Q: The target is the sulfurtransferase complex subunit TusC, from Gammaproteobacteria.

Target sequence: MKTLTFLARQAPFGSSSAKACLDMVLASAVFEQQVNYVFMDDGVWQLVRGHAPEGIGAKNVMAALQALELYGVEHIYALEESLTERQLTQAHLQIPVRLCSRAELSALVQSSDVVTAL

Starting minibinder sequence: SDSFLEDFLKNPEDARRARRNLLDIHSRYRRARRELEDVLEESDDPDERRRAKDEFDRKFARLYRRFSRVMADMERANQ

Co-folded model of the target and the binder:
Amino acid sequence: MKTLTFLARQAPFGSSSAKACLDMVLASAVFEQQVNYVFMDDGVWQLVRGHAPEGIGAKNVMAALQALELYGVEHIYALEESLTERQLTQAHLQIPVRLCSRAELSALVQSSDVVTAL
Amino acid sequence: SDSFLEDFLKNPEDARRARRNLLDIHSRYRRARRELEDVLEESDDPDERRRAKDEFDRKFARLYRRFSRVMADMERANQ
Repeated sequence: MKTLTFLARQAPFGSSSAKACLDMVLASAVFEQQVNYVFMDDGVWQLVRGHAPEGIGAKNVMAALQALELYGVEHIYALEESLTERQLTQAHLQIPVRLCSRAELSALVQSSDVVTAL
Repeated sequence: SDSFLEDFLKNPEDARRARRNLLDIHSRYRRARRELEDVLEESDDPDERRRAKDEFDRKFARLYRRFSRVMADMERANQ
């Protein structure tokens, strides 16, 4: 078992990167890898109500949450700094995430076997 | 921009290839699972249900081996 960290850095509109990142997270969890799913930079907009990733309609946000839970993806983070810079708080988010500091993110990345960013 | 992240993505061609392969593996997994679920929902025949489970297990084992190669590619991309 390896630990894979996915950094979701793109806003949900304007590209398919957000959806591709979600699909890669789910695929890795299917094959029994430990996954860290980290939202940072403009990627935090994917967590906000009414901001579904491109290619996923607003109705399919609940399907994404169900898939993450079904596949056992429990380590979902948002970078605190990215939320603060955009004037967002946990109350704005529709996906339950653990807030992390920049230092905690650095430690998470350092402890991972694989890190990739989309 | 977070400069500490730049140290982990040293070979972008390997990373792009691993990404494409992982997405394909996931797509094929979902198809194989749906094929199994369709049989289990529509058939009471124990032999048909058993054959569908065995075929799914064979497909899953092949996808797992492909995934292991993708993991090696992703690890190299981080080197």

A: All structures and binding effects discussed here come from computation rather than measurement.

Q: With the starting design as the baseline, what does L23P+Y64L do?

A: It gives a much poorer predicted binder, with no reliable placement on the target. The binder's Leu23, in helix 2, normally rests against target Asp23 and Met24, while its Tyr64, in helix 3, packs against target Phe31 and hydrogen-bonds to that residue's backbone. Proline can disrupt a helix and leucine cannot make that side-chain bond, so either change could be responsible.

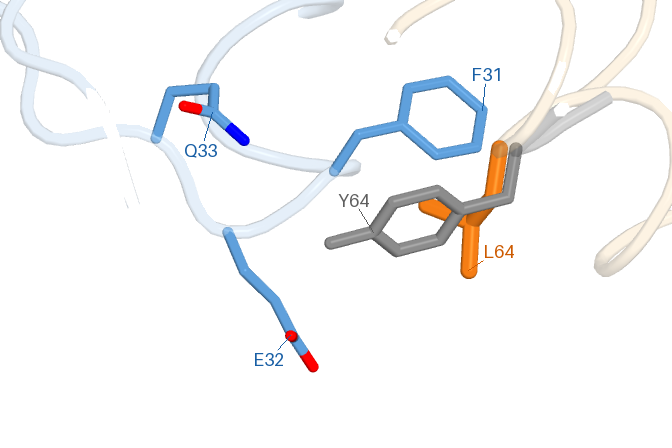
Y64L near target Phe31, Glu32 and Gln33, overlaid on the baseline pose, with the old side chain gray, the new one orange and target residues blue. Only one of the repeated predictions is pictured each time, with dashes for its possible hydrogen bonds; the text follows the consensus of the predictions, so the two can differ.

Q: What about F4M+L23E+L63F+M74R?

A: The combination is predicted to be very harmful, and the binding geometry becomes uncertain. In the baseline, binder Phe4 in helix 1 meets target Leu105 and Val109, Leu63 in helix 3 meets target Phe31, and Met74 meets target Leu4 and Val114. Placing arginine in that last greasy patch, or glutamate beside target Asp23, may be costly, but neither effect is isolated.

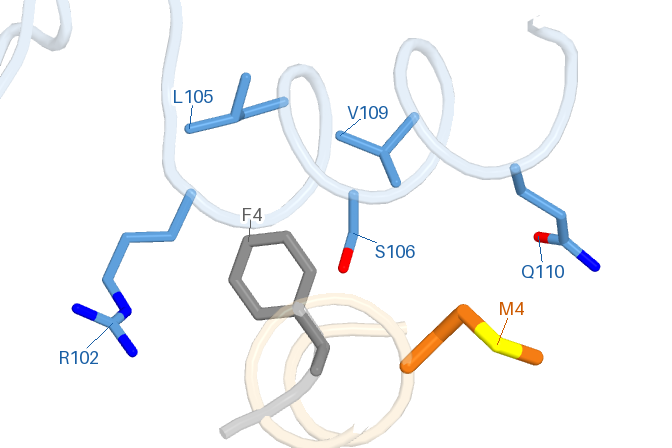
F4M beside target Leu105, Val109 and Gln110.

Q: How does L23A+H26R fare?

A: It is a far poorer predicted binder and has no dependable pose. Binder His26, in helix 2, had been lying against target Leu26 and Ala27 and hydrogen-bonding to the backbone of target Asp23. A long, charged arginine may suit that nonpolar surface badly, although Leu23 shrinks at the same time.

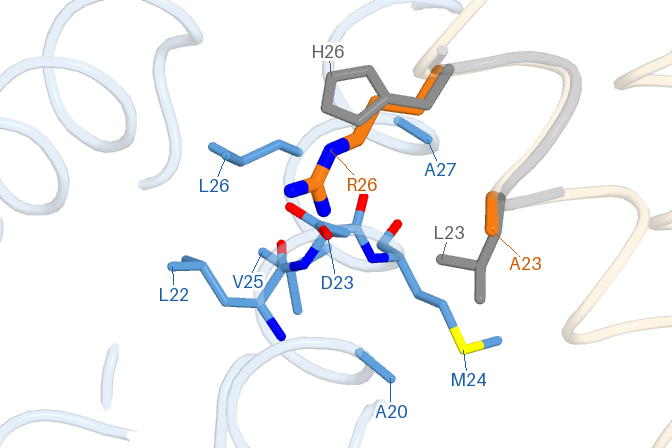
L23A+H26R overlaid on the baseline pose, near target Asp23, Met24, Leu26 and Ala27.

Q: And E75D alone?

A: The prediction is strongly harmful. Binder Glu75, in helix 3, forms a salt bridge with target Lys2, whereas aspartate only grazes Lys2, Asp113 and Val114 on the target. Farther away, binder His26 loses its backbone hydrogen bond and its packing with target Leu26. The charge is unchanged, so the shorter side chain probably lacks the reach.

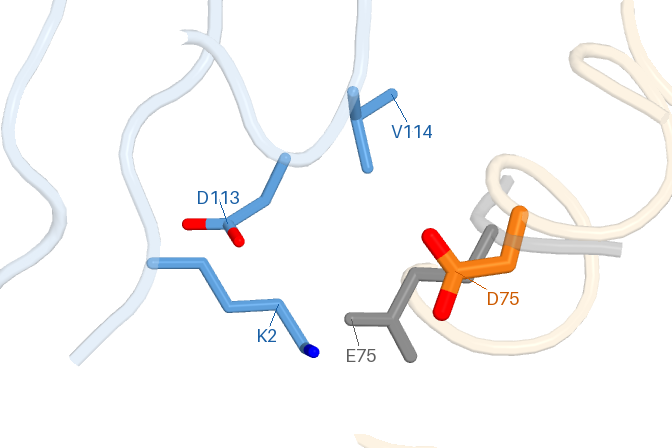
E75D beside target Lys2, Asp113 and Val114.

Q: What happens with L9Y+L23I?

A: This design is a much poorer predicted binder. In helix 1, binder Leu9 merely brushes target Val115 and Ala117, while tyrosine packs against target Thr116 and hydrogen-bonds to it and to the Ala117 backbone. Binder Ile23 keeps target Asp23 but trades Met24 for Ala20. Binder Leu5, Leu22 and His26 also give up contacts, which may outweigh the new bonds.

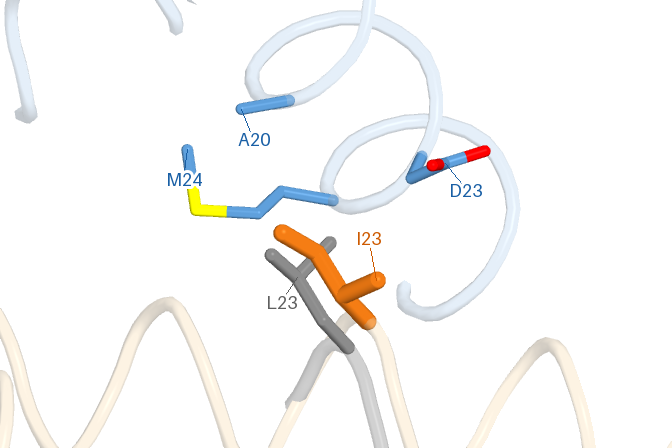
L23I near target Ala20, Asp23 and Met24.

Q: How does F4S+L23W+L63I+M71F compare?

A: It is predicted to be severely harmful, leaving no trustworthy pose. Serine removes the binder's ring from target Leu105 and Val109, and isoleucine reshapes the contact with target Phe31. Bulky rings replace both binder Leu23 and Met71, a helix 3 residue lying against target Lys2 and Leu4. Lost packing and crowding are both plausible causes.

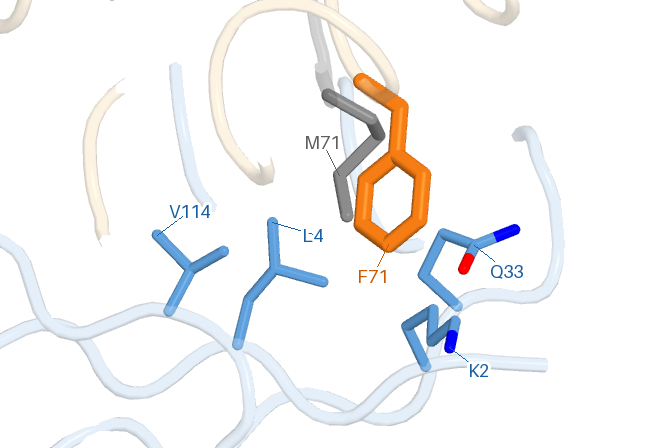
M71F among target Lys2, Leu4, Gln33 and Val114.

Q: What is the effect of F8E+R33A+Y64L+E75Q?

A: The result is a far poorer predicted binder whose position is unresolved. Binder Phe8, in helix 1, had covered target Val109, Gln110 and Val115, a largely nonpolar site for a glutamate. The Tyr64 hydrogen bond and Glu75 charge go too, while Arg33 in helix 2 had hardly reached target Tyr71. No single change can be blamed.

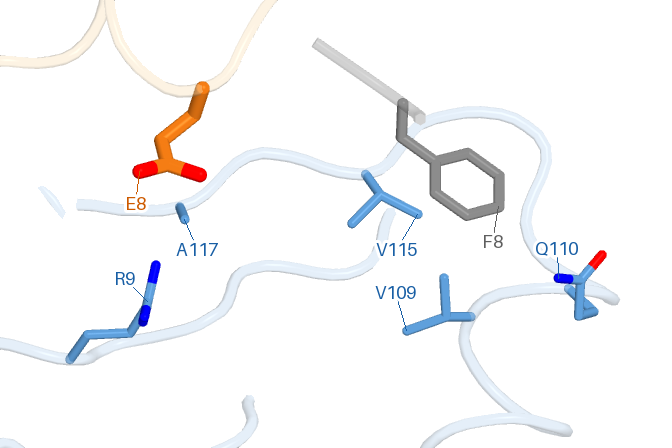
F8E overlaid on the baseline pose, near target Val109, Gln110 and Val115.

Q: What does L23W do by itself?

A: It is predicted to be harmful. The tryptophan still meets target Asp23 but no longer Met24. Binder His26 switches its hydrogen bond from the Asp23 backbone to target Tyr71, Tyr64 loses its backbone bond, and Met74 leaves target Leu4. The large ring seems to unsettle how the helices sit.

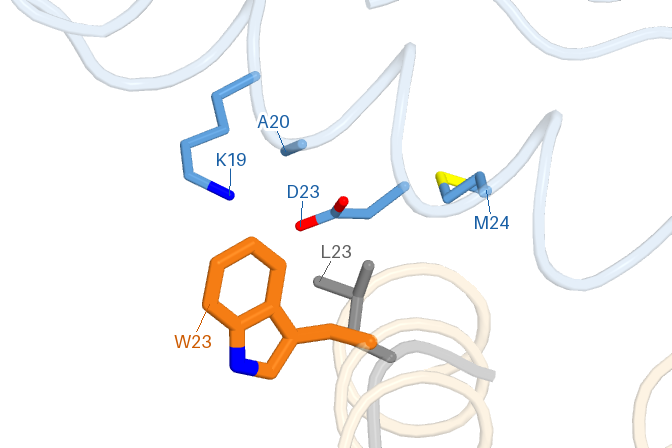
L23W near target Ala20, Asp23 and Met24.

Q: What about I25L+R30K?

A: This is a better predicted binder and becomes the baseline. Both changes lie in helix 2: Leu25 packs against target Phe31 as isoleucine did, and Lys30 makes no lasting contact where arginine skimmed target Asp23. Binder Tyr64 exchanges its backbone bond for packing with target Glu32, and Phe67 leaves target Ser28. These shifts do not clearly explain the gain, though leucine generally suits helices better than isoleucine.

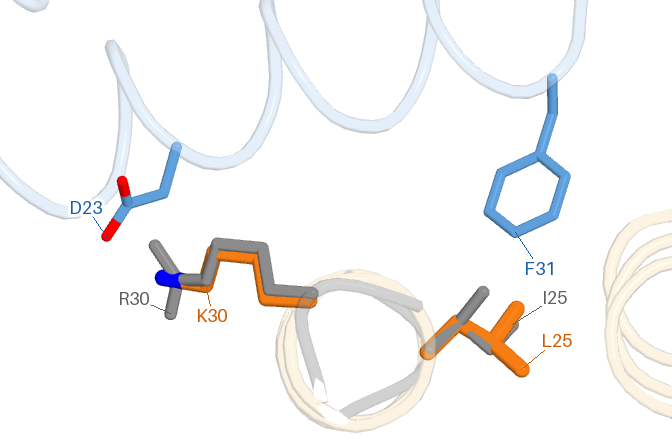
I25L+R30K with target Asp23 and Phe31.

Q: On that baseline, how does F8M+R19G+F60W+F67Y do?

A: The set is predicted to be very harmful, with no convincing pose. Binder Phe8 loses the ring that met target Val109 and Val115. Glycine removes Arg19's packing against target Met24 and Leu118 and may loosen helix 2. In helix 3, Phe60 and Phe67 both grow beside target Phe31. Any of these could contribute.

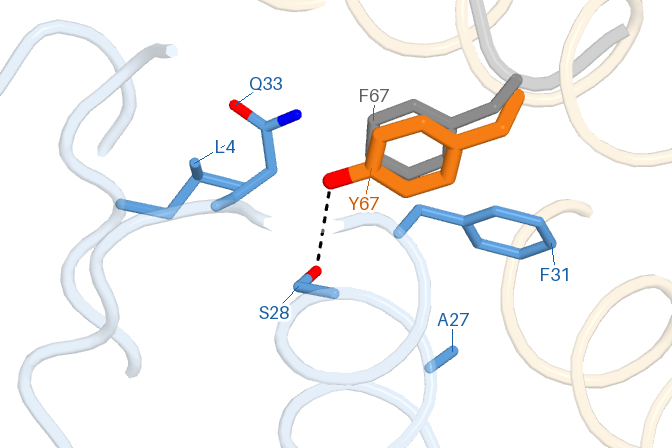
F67Y near target Ser28, Phe31 and Gln33.

Q: And E75F?

A: It makes a much poorer predicted binder that cannot be placed reliably. Phenylalanine has no charge to pair with target Lys2, so the salt bridge is forfeited, and hydrophobic bulk appears to be no substitute.

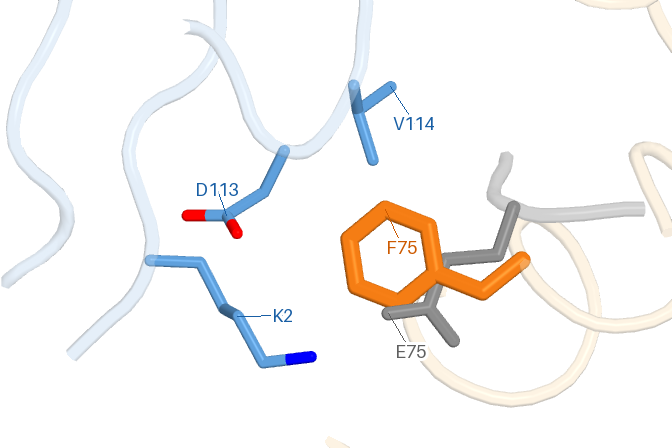
E75F overlaid on the baseline pose, beside target Lys2, Asp113 and Val114.

Q: What does L5G do?

A: The change is predicted to be harmful. Binder Leu5, in helix 1, packs against target Leu7, while glycine makes only a glancing contact with target Arg9. Binder Tyr64 also loses target Glu32. Removing the side chain probably costs both nonpolar packing and helix stability.

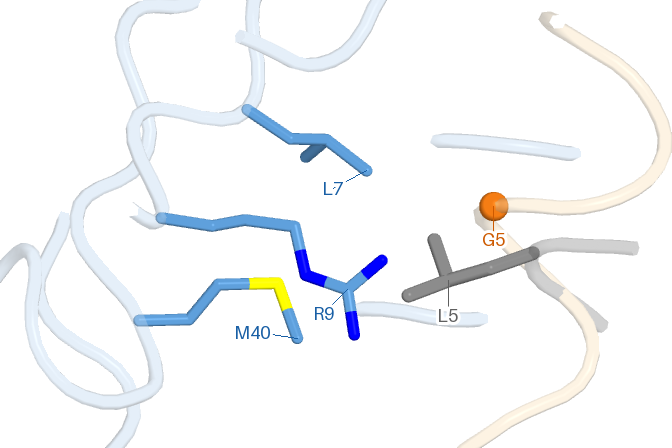
L5G near target Leu7, Arg9 and Met40.

Q: How about L23D?

A: This is a far poorer predicted binder, without a settled pose. The leucine that lay against target Asp23 and Met24 becomes a carboxylate. Repulsion from target Asp23 is a likely reason, and would also fit the earlier design containing L23E.

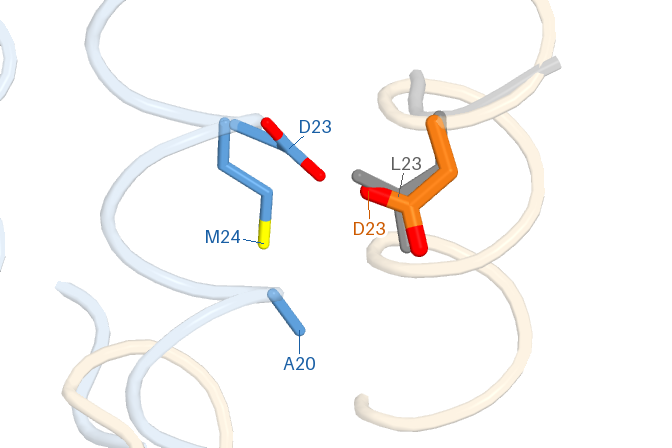
L23D overlaid on the baseline pose, near target Ala20, Asp23 and Met24.

Q: What happens with E75N?

A: It is predicted to be strongly harmful, and no dependable pose emerges. Asparagine is polar, but shorter than glutamate and neutral. Together with the aspartate and phenylalanine results, this suggests that pairing with target Lys2 takes both length and negative charge.

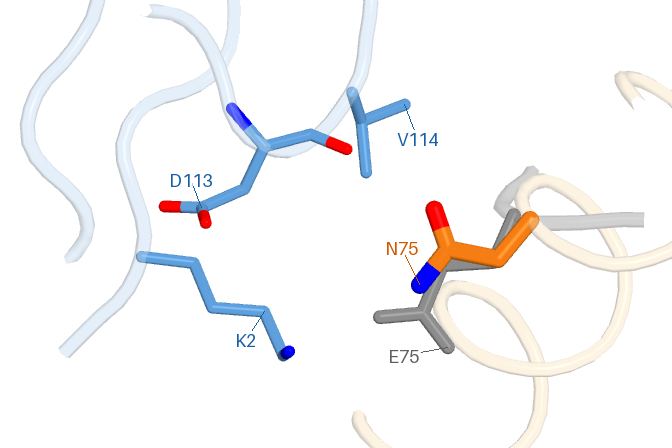
E75N beside target Lys2, Asp113 and Val114.

Q: And F67Y on its own?

A: The design is a poorer predicted binder. Tyrosine keeps the packing against target Phe31 and Gln33, and adds packing and a hydrogen bond with target Ser28. Binder Met71 gains target Gln33, but Leu25 loses Phe31. The new bond may not repay the cost of burying a hydroxyl and disturbing the neighbors.

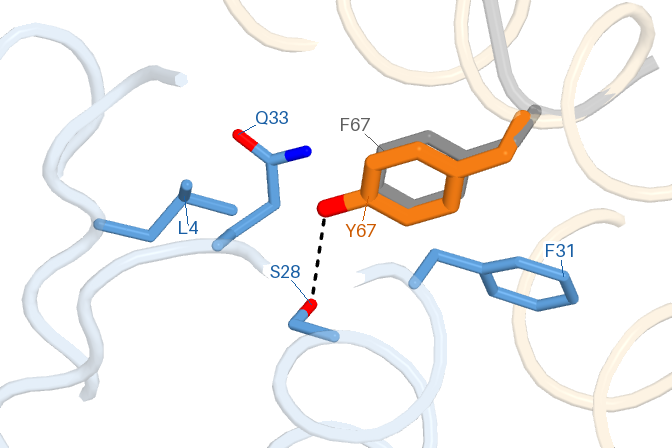
F67Y among target Leu4, Ser28, Phe31 and Gln33.

Q: What does L63M+F67V give?

A: A much poorer predicted binder, in a shifted pose. Binder Met63 still meets target Phe31, and Val67 keeps Phe31 but trades target Gln33 for Ala27. Binder Asp2 loses its salt bridge to target Arg102, Arg19 leaves target Leu118, and Met74 leaves target Leu4. The smaller valine may let the binder slide, though the methionine could share the blame.

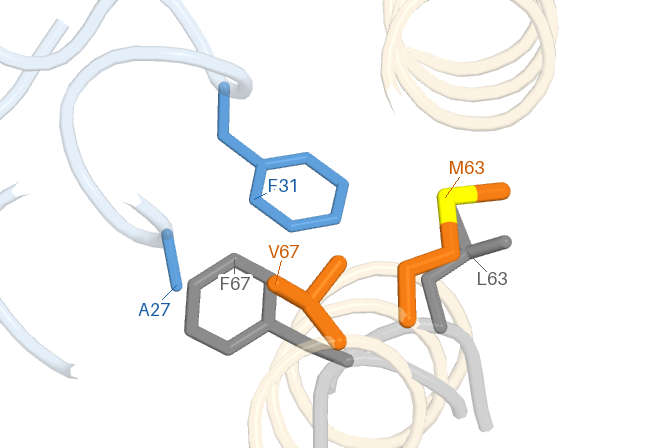
L63M+F67V near target Ala27 and Phe31, with the baseline binder overlaid on the new pose.

Q: How does H26F fare?

A: It is predicted to be helpful and joins the baseline. Phenylalanine keeps histidine's packing against target Leu26 and Ala27 and also reaches target Asp23. Histidine's backbone hydrogen bond is already absent from the preceding baseline, so a more hydrophobic ring probably matches this surface at little cost.

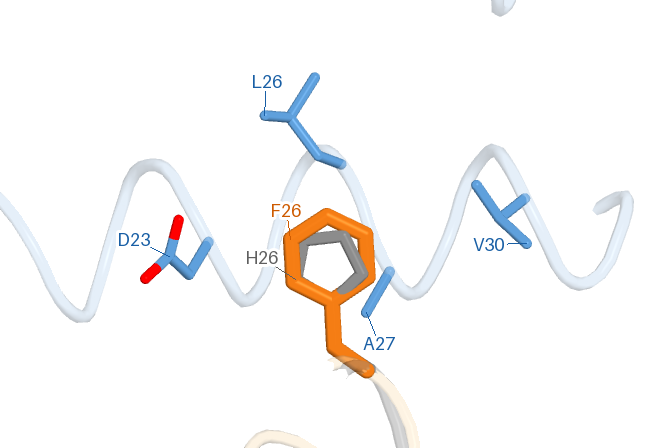
H26F against target Asp23, Leu26, Ala27 and Val30.

Q: What about E13P+L23A+D47E+M71L?

A: This is a better predicted binder, and all four changes are kept. Binder positions 13, in a loop, and 47, in helix 3, have no steady target contact before or after. Ala23 only brushes target Asp23, and Leu71 takes over methionine's packing against target Lys2 and Leu4. In helix 1, Phe4 gains target Gln110, and Leu5 gains target Leu105 and a backbone hydrogen bond to Ser106. Binder Arg19, Leu25 and Met74 each lose some packing. Helix 1 may be better seated, but no change can be credited individually. Alanine is evidently tolerated at 23 here, which casts suspicion on arginine in L23A+H26R.

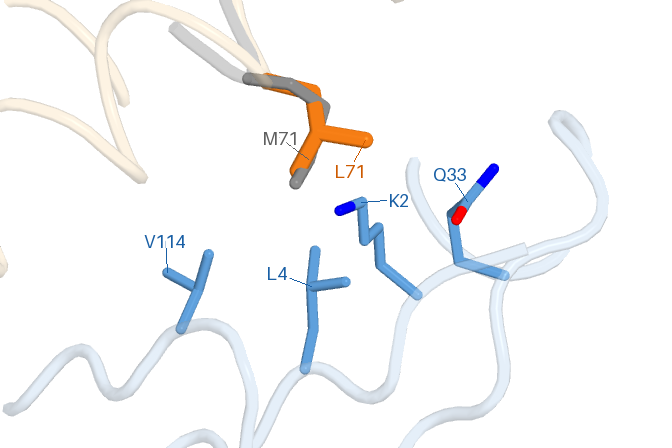
M71L among target Lys2, Leu4, Gln33 and Val114.

Q: Which design is best overall?

A: The one carrying E13P+I25L+R30K+H26F+L23A+D47E+M71L. It is a far better predicted binder than the start, and its interface is modelled with confidence.

Its sequence is: SDSFLEDFLKNPPDARRARRNLADLFSRYKRARRELEDVLEESDDPEERRRAKDEFDRKFARLYRRFSRVLADMERANQ

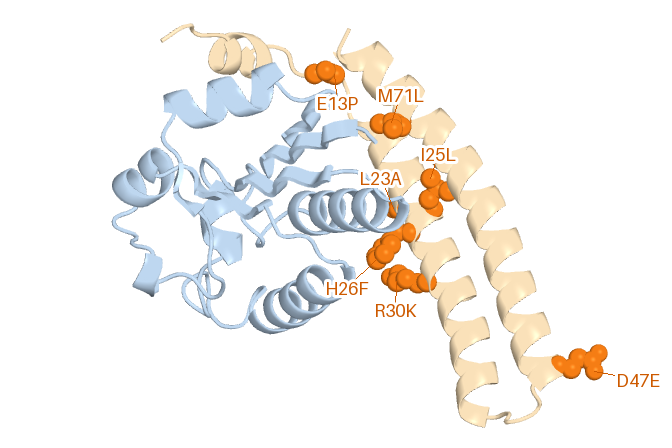
The final complex, with the target pale blue, the binder pale orange and side chains that differ from the start shown as orange spheres.

Q: What does this target want from a binder?

A: The predictions favor a broad nonpolar face with a few well-placed polar groups. Binder Phe60, Leu63, Tyr64 and Phe67 surround target Phe31, and plain phenylalanine does best among the residues tried at 67. Binder Leu22, Phe26 and Tyr29 cover the target helix from Met24 to Val30, with a hydrophobic ring preferred at 26. Binder Phe4, Leu5 and Phe8 supply greasy side chains for target Leu105, Val109, Leu7 and Val115, while Leu71 and Met74 meet target Leu4 and Val114.

The clearest polar preference is glutamate at binder position 75, paired with target Lys2. The best model also links binder Glu6 to target Arg102, Arg19 to target Ser16 and Asn78 to the backbone of target Val115, though these are not tested individually.

At binder position 23, the predictions accept leucine or, in the best design, alanine, and disfavor aspartate and tryptophan. They also argue against glycine at 5, a shorter or uncharged side chain at 75, and adding hydrogen bonds at the expense of existing packing.